The target is an unannotated protein from Nocardioides.

Target sequence: MDAAAIEEHLAGLEGVRMSTDGGRATWRVGGRLVARLEDTETLVVRCLSADRERFVAEDPDAFYVTPAVEAHDKVLVHLPKVDDDAVRRALTAAWERQKH

Starting minibinder: MNEEEVLREAFRVADELKGLSDEEKVERIVSFFRELKENGVSKKIVKEGIELVMLLAFGVKRQEEFFKKGDFDEFFSNIAKLEEKLKEFLASRQ

Backbone model:
Amino acid sequence: MDAAAIEEHLAGLEGVRMSTDGGRATWRVGGRLVARLEDTETLVVRCLSADRERFVAEDPDAFYVTPAVEAHDKVLVHLPKVDDDAVRRALTAAWERQKH
Amino acid sequence: MNEEEVLREAFRVADELKGLSDEEKVERIVSFFRELKENGVSKKIVKEGIELVMLLAFGVKRQEEFFKKGDFDEFFSNIAKLEEKLKEFLASRQ
């Protein structure tokens, strides 16, 4: 899945707004983070710890955590290896949680 | 054009570059810059749009050498400087 497809999916979610954060495309709803594109291959997605554990267990080649994000409610996504439907579900889930 | 519209256009521009020669890439990016400036987009937002294109198309991150501090003020006042920088950048990647 590439960056253009990520933007297209997020643009279809109600109330999602795009901006930049240090030159990185960033999507928020109600001012709360949904996702941020770290580079063309790496996406950060807002994700509760239990959901993060589930994503990583289901596809550890695509969903992962580094020390930098471990203390936060986030998961890293390796876009070249992620299943398109899996990342769309993660983005939709992030949006559902953050819109409240 | 607001910030969100500029950034969405930057995604489209970056995608268009994939099929272009280096010369055509320069022309397209310069055209994007000119369009934003002519539409009254603020210098800050124009910079963000160009930065996003460079990241998406070439993997250039904000703090890398292409985006030296001060250069963007010069680009905004003199678009030929942006064109020169892009030509140099693309030539250096050969």

However plausible they look, all structures and binding effects described here are computed predictions, not measurements.

## Candidate 1: position 11

With p.Phe11Val, predicted affinity is essentially unchanged. Phe11, in the binder's first helix, lies against target Ala3, Glu7, Met18, Ala25 and Trp27. Valine keeps Glu7 and Met18 and adds Ala4, but loses the other three. Binder Asp15 and Leu56 now meet target Ala4 and Ala3, respectively, which may compensate for the smaller side chain. The parent sequence keeps phenylalanine.

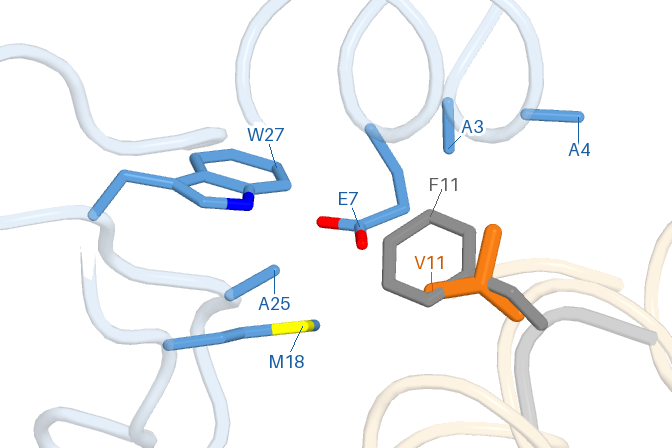
Close-up of p.Phe11Val, with the old side chain in gray, the new one in orange, and target Ala3, Ala4, Glu7, Met18, Ala25 and Trp27 in blue. Dashes in these pictures mark polar contacts in a single prediction; some don't hold up in repeat predictions, and the text doesn't count them.

## Candidate 2: position 16

The p.Glu16Ser candidate is expected to be a weaker binder. Neither side chain at this helix 1 position holds a steady contact with the target. Elsewhere, binder Glu3 leaves target Ser19, and binder Lys61 loses its salt bridge to target Asp39. Serine supports helices less well than glutamate, so the effect may be indirect. The substitution is dropped.

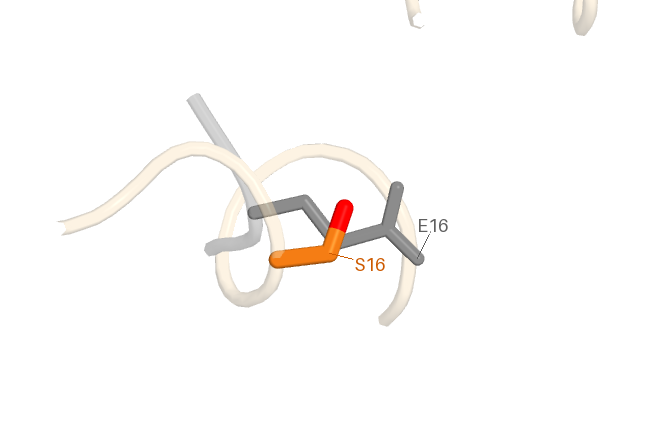
Close-up of p.Glu16Ser, with no target residue near enough to draw.

## Candidate 3: positions 8, 11 and 51

The calculation strongly disfavors p.Arg8Leu + p.Phe11Met + p.Glu51Tyr, and yields no reliable placement of the binder. Leucine cannot replace the salt bridge from binder Arg8 to target Glu7, and methionine exchanges the flat ring of Phe11 for a flexible chain. Binder Glu51, in helix 3, only grazes target Gly23 in the parent sequence. These three effects cannot be separated here.

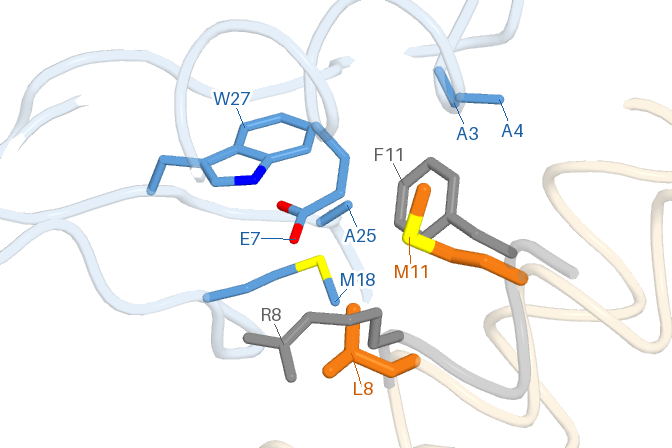
Close-up of p.Phe11Met and p.Arg8Leu beside target Ala3, Glu7, Met18 and Trp27.

## Candidate 4: position 51

With p.Glu51Lys, predicted affinity increases greatly. Lysine rests against target Gly23, which glutamate only brushed, and more of helix 3 engages: binder Glu48 hydrogen-bonds to target Thr20, Leu52 meets target Ala25, and Leu55 meets target Arg24. The salt bridge between binder Lys61 and target Asp39 is lost.

Lys51 forms no salt bridge with the target itself. Perhaps reversing the charge helps this acidic stretch of helix approach a target that is also acidic overall. This candidate becomes the parent sequence.

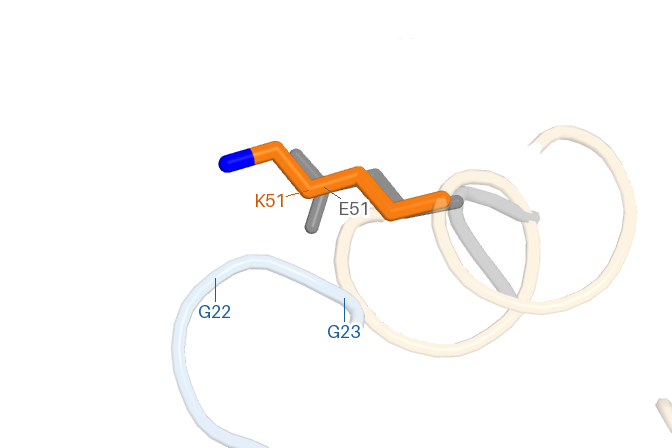
Close-up of p.Glu51Lys beside target Gly22 and Gly23.

## Candidate 5: position 11

The p.Phe11Tyr candidate is predicted to bind much worse, and its position on the target is uncertain. In the parent sequence, Phe11 contacts target Ala3, Ala4, Glu7, Met18, Ala25 and Trp27. Tyrosine adds only a hydroxyl, but that group needs room and a hydrogen-bond partner, which this largely nonpolar patch may not provide. Phenylalanine stays.

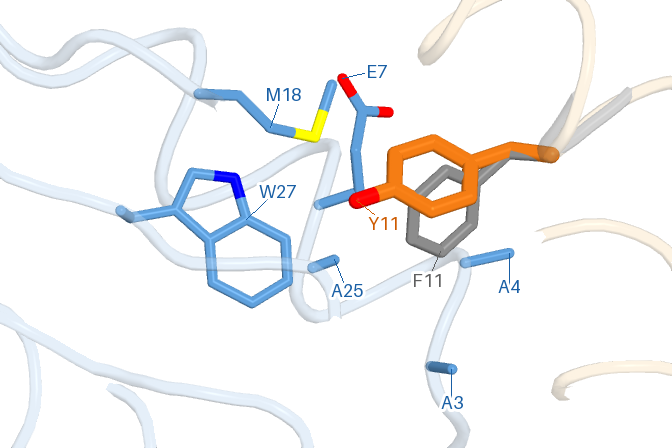
Close-up of p.Phe11Tyr, laid onto the parent's pose, with target Ala3, Glu7, Met18, Ala25 and Trp27.

## Candidate 6: positions 48, 52 and 55

Predicted affinity decreases sharply with p.Glu48Gln + p.Leu52Ile + p.Leu55Ile, and no dependable complex emerges. All three residues share a face of helix 3. In the parent sequence, Glu48 hydrogen-bonds to target Thr20 and the Gly23 backbone, Leu52 covers target Ala25, and Leu55 touches target Arg24 and Asp39. The changes look conservative, but glutamine removes a charge and isoleucine branches closer to the backbone than leucine, which could spoil a close fit. No single substitution can be blamed.

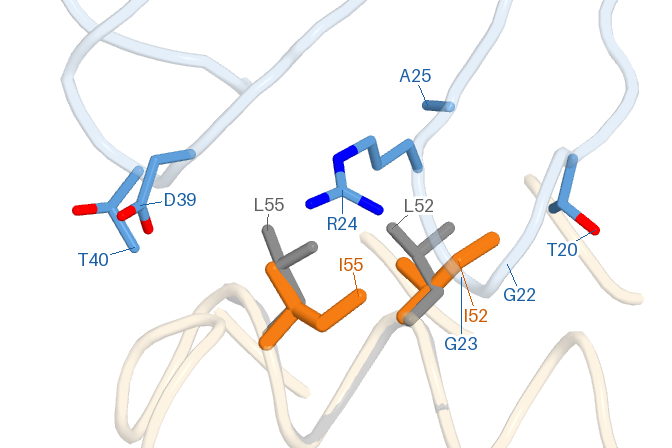
Close-up of p.Leu55Ile and p.Leu52Ile, laid onto the parent's pose, with target Thr20, Gly23, Arg24, Ala25 and Asp39.

## Candidate 7: position 92

The calculation is indifferent to p.Ser92Ala. This position lies in helix 6, near the binder's C-terminus, and neither residue has a lasting contact with the target. Binder Glu4 stops packing against target Arg17, at no evident cost. The parent sequence is retained.

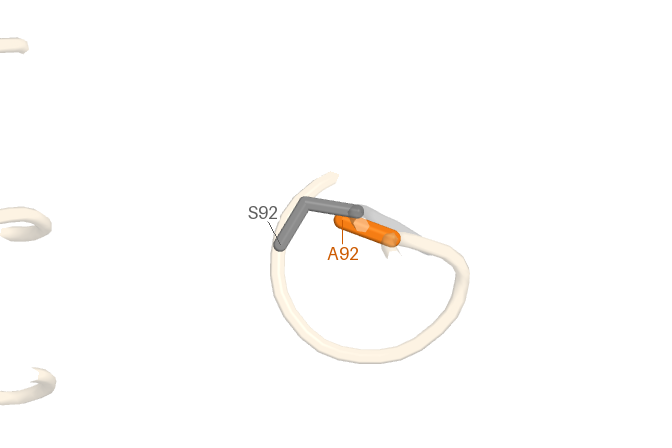
Close-up of p.Ser92Ala, with no target residue close enough to show.

## Candidate 8: positions 48, 52 and 55

The p.Glu48Asp + p.Leu52Glu + p.Leu55Tyr candidate is expected to be a far weaker binder, with no trustworthy pose. Aspartate shortens the side chain that reaches target Thr20, glutamate puts a charge where leucine covered target Ala25, and tyrosine brings a bulky ring toward target Arg24 and Asp39. Any of these could unsettle helix 3, and none is carried forward.

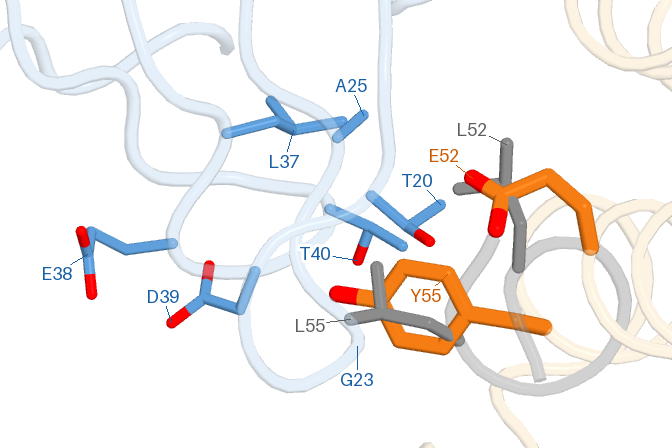
Close-up of p.Leu55Tyr and p.Leu52Glu beside target Thr20, Gly23, Ala25, Leu37 and Asp39.

## Candidate 9: positions 8, 63 and 64

With p.Arg8Phe + p.Gln63Asp + p.Glu64Thr, the binder is predicted to bind much worse and cannot be placed with confidence. Two salt bridges in the parent sequence become impossible: binder Arg8 to target Glu7, and binder Glu64, in helix 4, to target Arg24. Binder Gln63, which skims target Gly22 and Gly23, also becomes negatively charged. Lost charge pairing is a reasonable explanation, though each substitution's share is unknown.

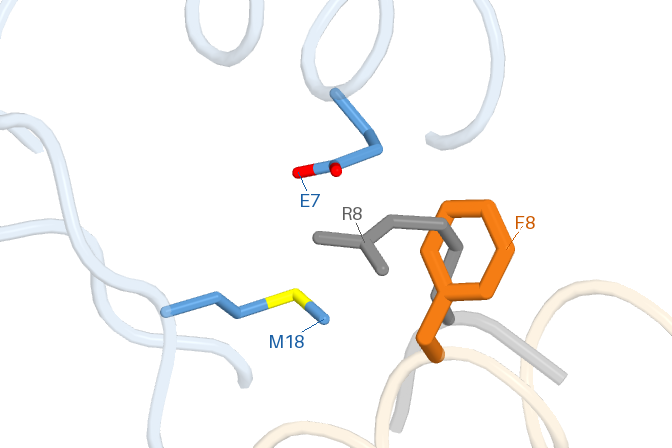
Close-up of p.Arg8Phe beside target Glu7 and Met18.

## Candidate 10: position 7

Predicted affinity holds steady with p.Leu7Val. Like leucine, valine at this helix 1 position lies along the target strand formed by Met18, Ser19 and Thr20. Binder Glu3 and Glu48 gain hydrogen bonds to the backbone of target Thr20 and Gly22, respectively, and binder Glu4 meets target Met18. These additions bring no net benefit, but a smaller aliphatic residue seems sufficient here. The parent sequence keeps leucine.

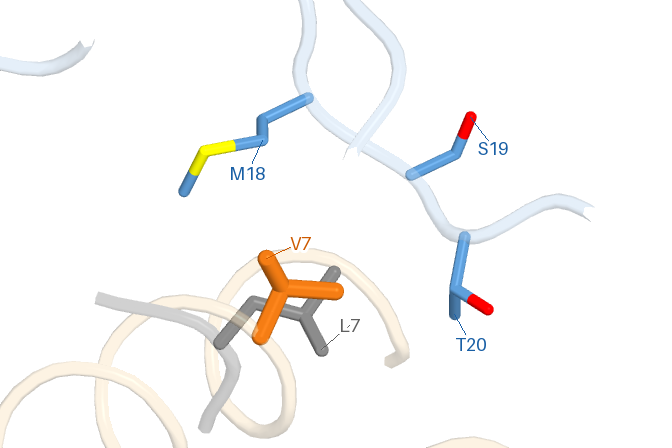
Close-up of p.Leu7Val beside target Met18, Ser19 and Thr20.

## Candidate 11: positions 11, 48 and 52

The combination p.Phe11His + p.Glu48Leu + p.Leu52Val is heavily disfavored by the calculation, and its binding mode is unresolved. Histidine brings a polar ring to the patch around target Met18 and Trp27. Leucine cannot make the side-chain hydrogen bonds of binder Glu48, and valine has less reach than leucine toward target Ala25. Helices 1 and 3 change together, so the loss cannot be assigned to either.

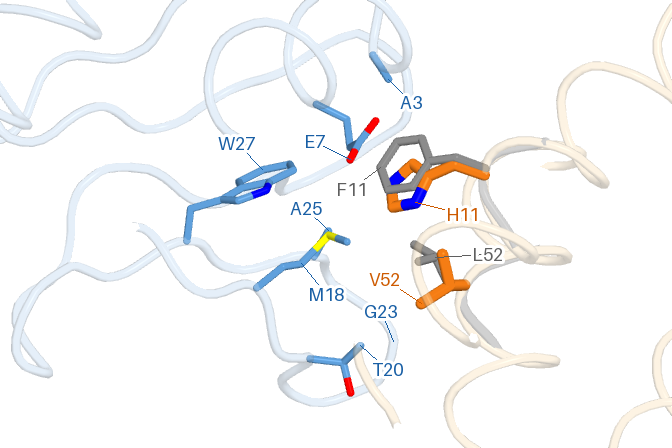
Close-up of p.Phe11His and p.Leu52Val, laid onto the parent's pose, with target Met18, Thr20, Ala25 and Trp27.

## Candidate 12: position 55

For p.Leu55Arg, predicted affinity decreases. Arginine gives up leucine's contacts with target Arg24 and Asp39, and instead touches target Gly23 and hydrogen-bonds to its backbone. Meanwhile, binder Lys51 leaves Gly23, Leu52 leaves target Ala25, and Val60 loses its backbone hydrogen bond to Asp39. The long, charged side chain appears to gain its hydrogen bond at its neighbors' expense, and leucine is kept.

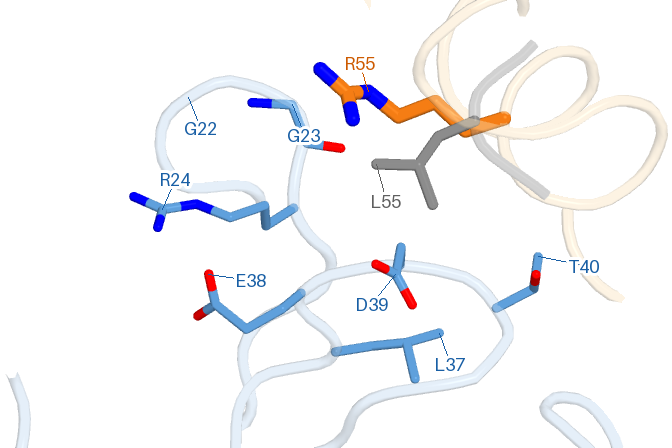
Close-up of p.Leu55Arg beside target Gly22, Gly23, Arg24 and Asp39.

## Candidate 13: position 8

The p.Arg8Val candidate is expected to be a much weaker binder, and no convincing pose is found. Valine is short and uncharged, so it cannot form the salt bridge to target Glu7, and it is also a poorer helix former. Unlike candidates 3 and 9, this one changes position 8 alone. All three fit the inference that the charge pair helps hold helix 1 on the target, and Arg8 remains.

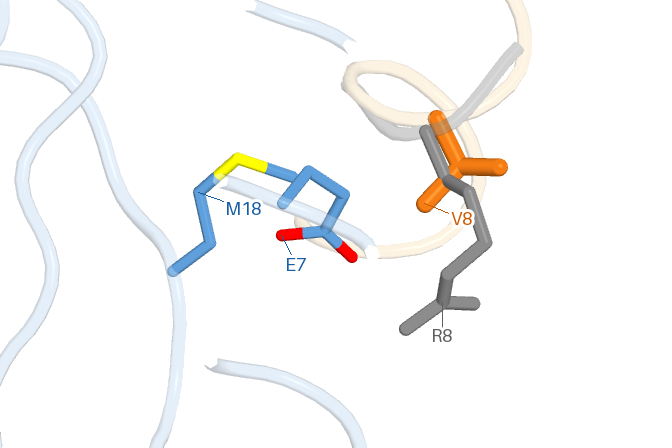
Close-up of p.Arg8Val beside target Glu7 and Met18.

## Candidate 14: positions 3, 4 and 56

Predicted affinity decreases steeply for p.Glu3Leu + p.Glu4Asp + p.Leu56Ala, leaving the docking in doubt. In the parent sequence, Glu3 rests on target Ser19, while Glu4 lies against target Arg17 and hydrogen-bonds to the Met18 backbone. Aspartate may be too short for that bond, and leucine may suit the polar serine poorly. Binder Leu56 only lightly touches target Ala3, Leu37 and Thr40, but shrinking it could loosen the binder's own packing. The causes remain entangled.

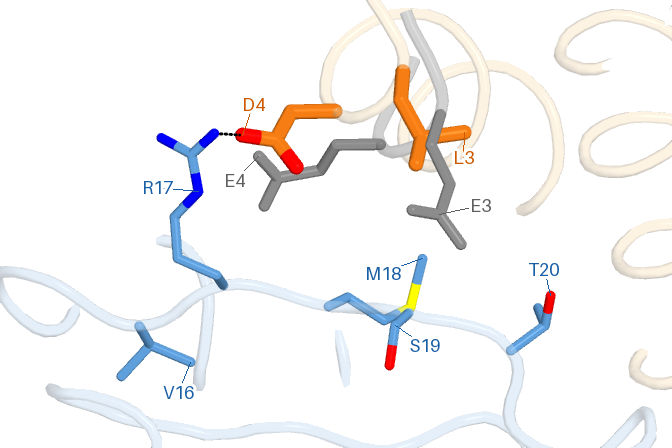
Close-up of p.Glu4Asp and p.Glu3Leu beside target Arg17, Met18, Ser19 and Thr20.

## Candidate 15: position 48

The p.Glu48His candidate is predicted to bind about as well as the parent sequence, which stays in place. Histidine still lies against target Thr20, but lacks glutamate's hydrogen bonds to Thr20 and the Gly23 backbone. Those bonds and the negative charge therefore seem dispensable. This suggests that the losses in candidates 6, 8 and 11 may owe more to their other substitutions, although different replacements at position 48 need not behave alike.

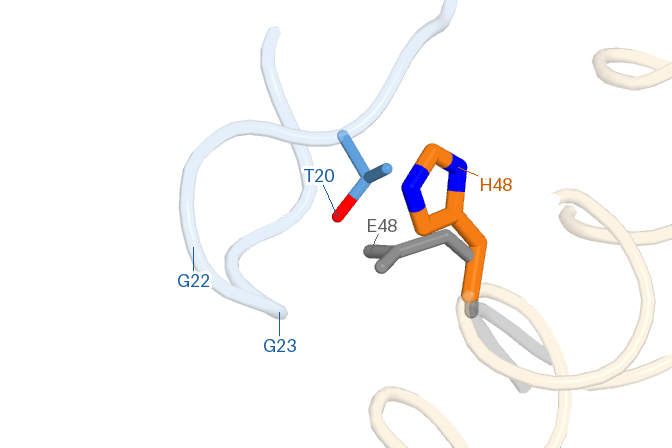
Close-up of p.Glu48His beside target Thr20, Gly22 and Gly23.

## Candidate 16: positions 11, 51 and 60

The calculation strongly disfavors p.Phe11Arg + p.Lys51Asn + p.Val60Glu and gives no credible arrangement of the complex. Arginine brings a charge to the mostly nonpolar site of binder Phe11, and asparagine replaces the lysine that contacts target Gly23. Binder Val60, in helix 4, touches target Asp39 and hydrogen-bonds to it through the backbone, so glutamate there could be repelled. Each is a possible liability, but this candidate isolates none.

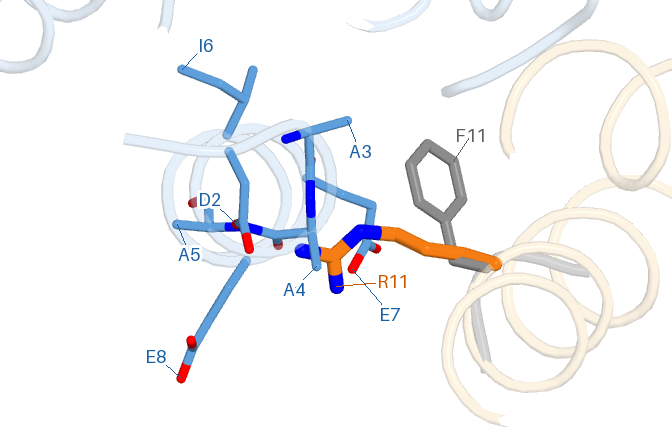
Close-up of p.Phe11Arg, laid onto the parent's pose, with target residues Asp2 through Glu8.

## Candidate 17: positions 15, 60 and 62

With p.Asp15Arg + p.Val60Arg + p.Arg62Gly, predicted affinity increases. Binder Arg60 keeps valine's packing and backbone hydrogen bond with target Asp39, and also reaches target Arg24 and hydrogen-bonds to the Gly22 backbone. This brings it close to the like charge of Arg24, a cost the acidic Asp39 may soften. Binder Gln63 gains a hydrogen bond to the target Gly23 backbone, while Leu55 loses contact with Arg24 and Asp39.

In helix 1, Arg15 just brushes target Ala4, where aspartate had no steady partner. Position 62 has no stable target contact before or after. Arg60 makes the most visible difference, but the credit belongs to the three substitutions together, and all enter the parent sequence.

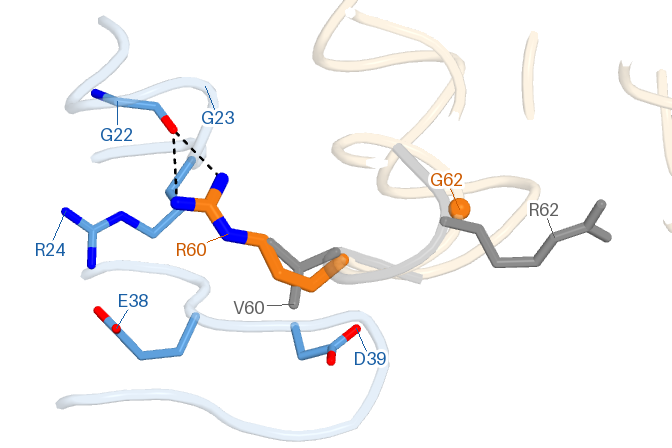
Close-up of p.Val60Arg and p.Arg62Gly beside target Gly22, Gly23, Arg24, Glu38 and Asp39.

## Candidate 18: position 11

In the updated parent sequence, p.Phe11Tyr is predicted to bind far worse, as it was in candidate 5. This time the binder can be placed: tyrosine keeps target Ala3, Ala4, Glu7, Met18 and Trp27, and loses only Ala25. That small change hardly explains so large a penalty. The hydroxyl makes no hydrogen bond to the target, so the cost may come from burying it unpaired. Phe11 is retained.

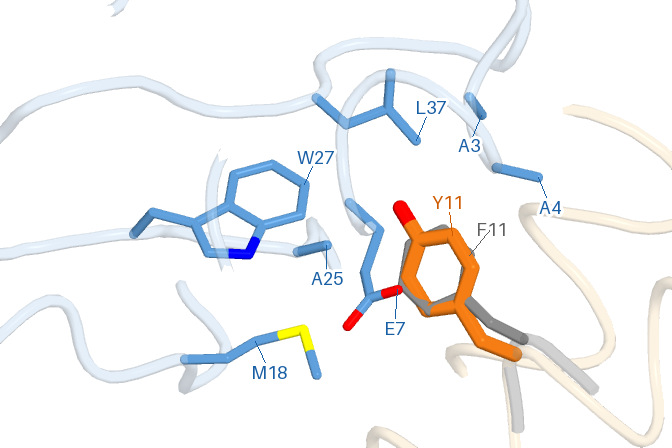
Close-up of p.Phe11Tyr beside target Ala3, Glu7, Met18, Ala25, Trp27 and Leu37.

## What the target asks of a binder

The best design is candidate 17, which carries p.Asp15Arg + p.Glu51Lys + p.Val60Arg + p.Arg62Gly. It has a confidently modelled interface and is expected to be a much stronger binder than the starting design.

Final sequence: MNEEEVLREAFRVARELKGLSDEEKVERIVSFFRELKENGVSKKIVKEGIKLVMLLAFGRKGQEEFFKKGDFDEFFSNIAKLEEKLKEFLASRQ

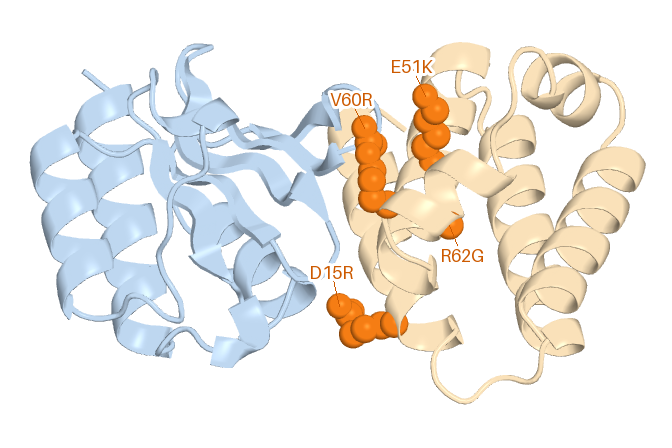
The whole final complex, with the target in pale blue, the binder in pale orange, and side chains that differ from the start as orange spheres.

In binder helix 1, the predictions favor arginine at position 8, paired with target Glu7, and a nonpolar residue at position 11, against the patch around target Met18 and Trp27. Phenylalanine and valine perform alike there in the starting design. Position 7 accepts leucine or valine along target Met18 to Thr20. Binder Glu3 and Glu4 follow the same strand, with Glu4 pairing with target Arg17, though neither is tested alone.

In helix 3, the calculation clearly prefers lysine to glutamate at position 51, even though its contact with target Gly23 does not persist in the final model. Position 48 takes glutamate or histidine against target Thr20. Leucine is the best-supported choice at position 52, over target Ala25, although its replacements all come with other changes. In helix 4, Arg60 and Gln63 hydrogen-bond to the backbone of the target's Gly22–Gly23 loop, an arrangement favored together with Arg15 and Gly62.

The predictions argue against tyrosine at position 11, an uncharged nonpolar residue at 8, arginine at 55 and, despite its lack of direct contact, serine at 16. Every candidate that changes positions 48 and 52 together is also strongly disfavored, so that face of helix 3 is best explored one substitution at a time.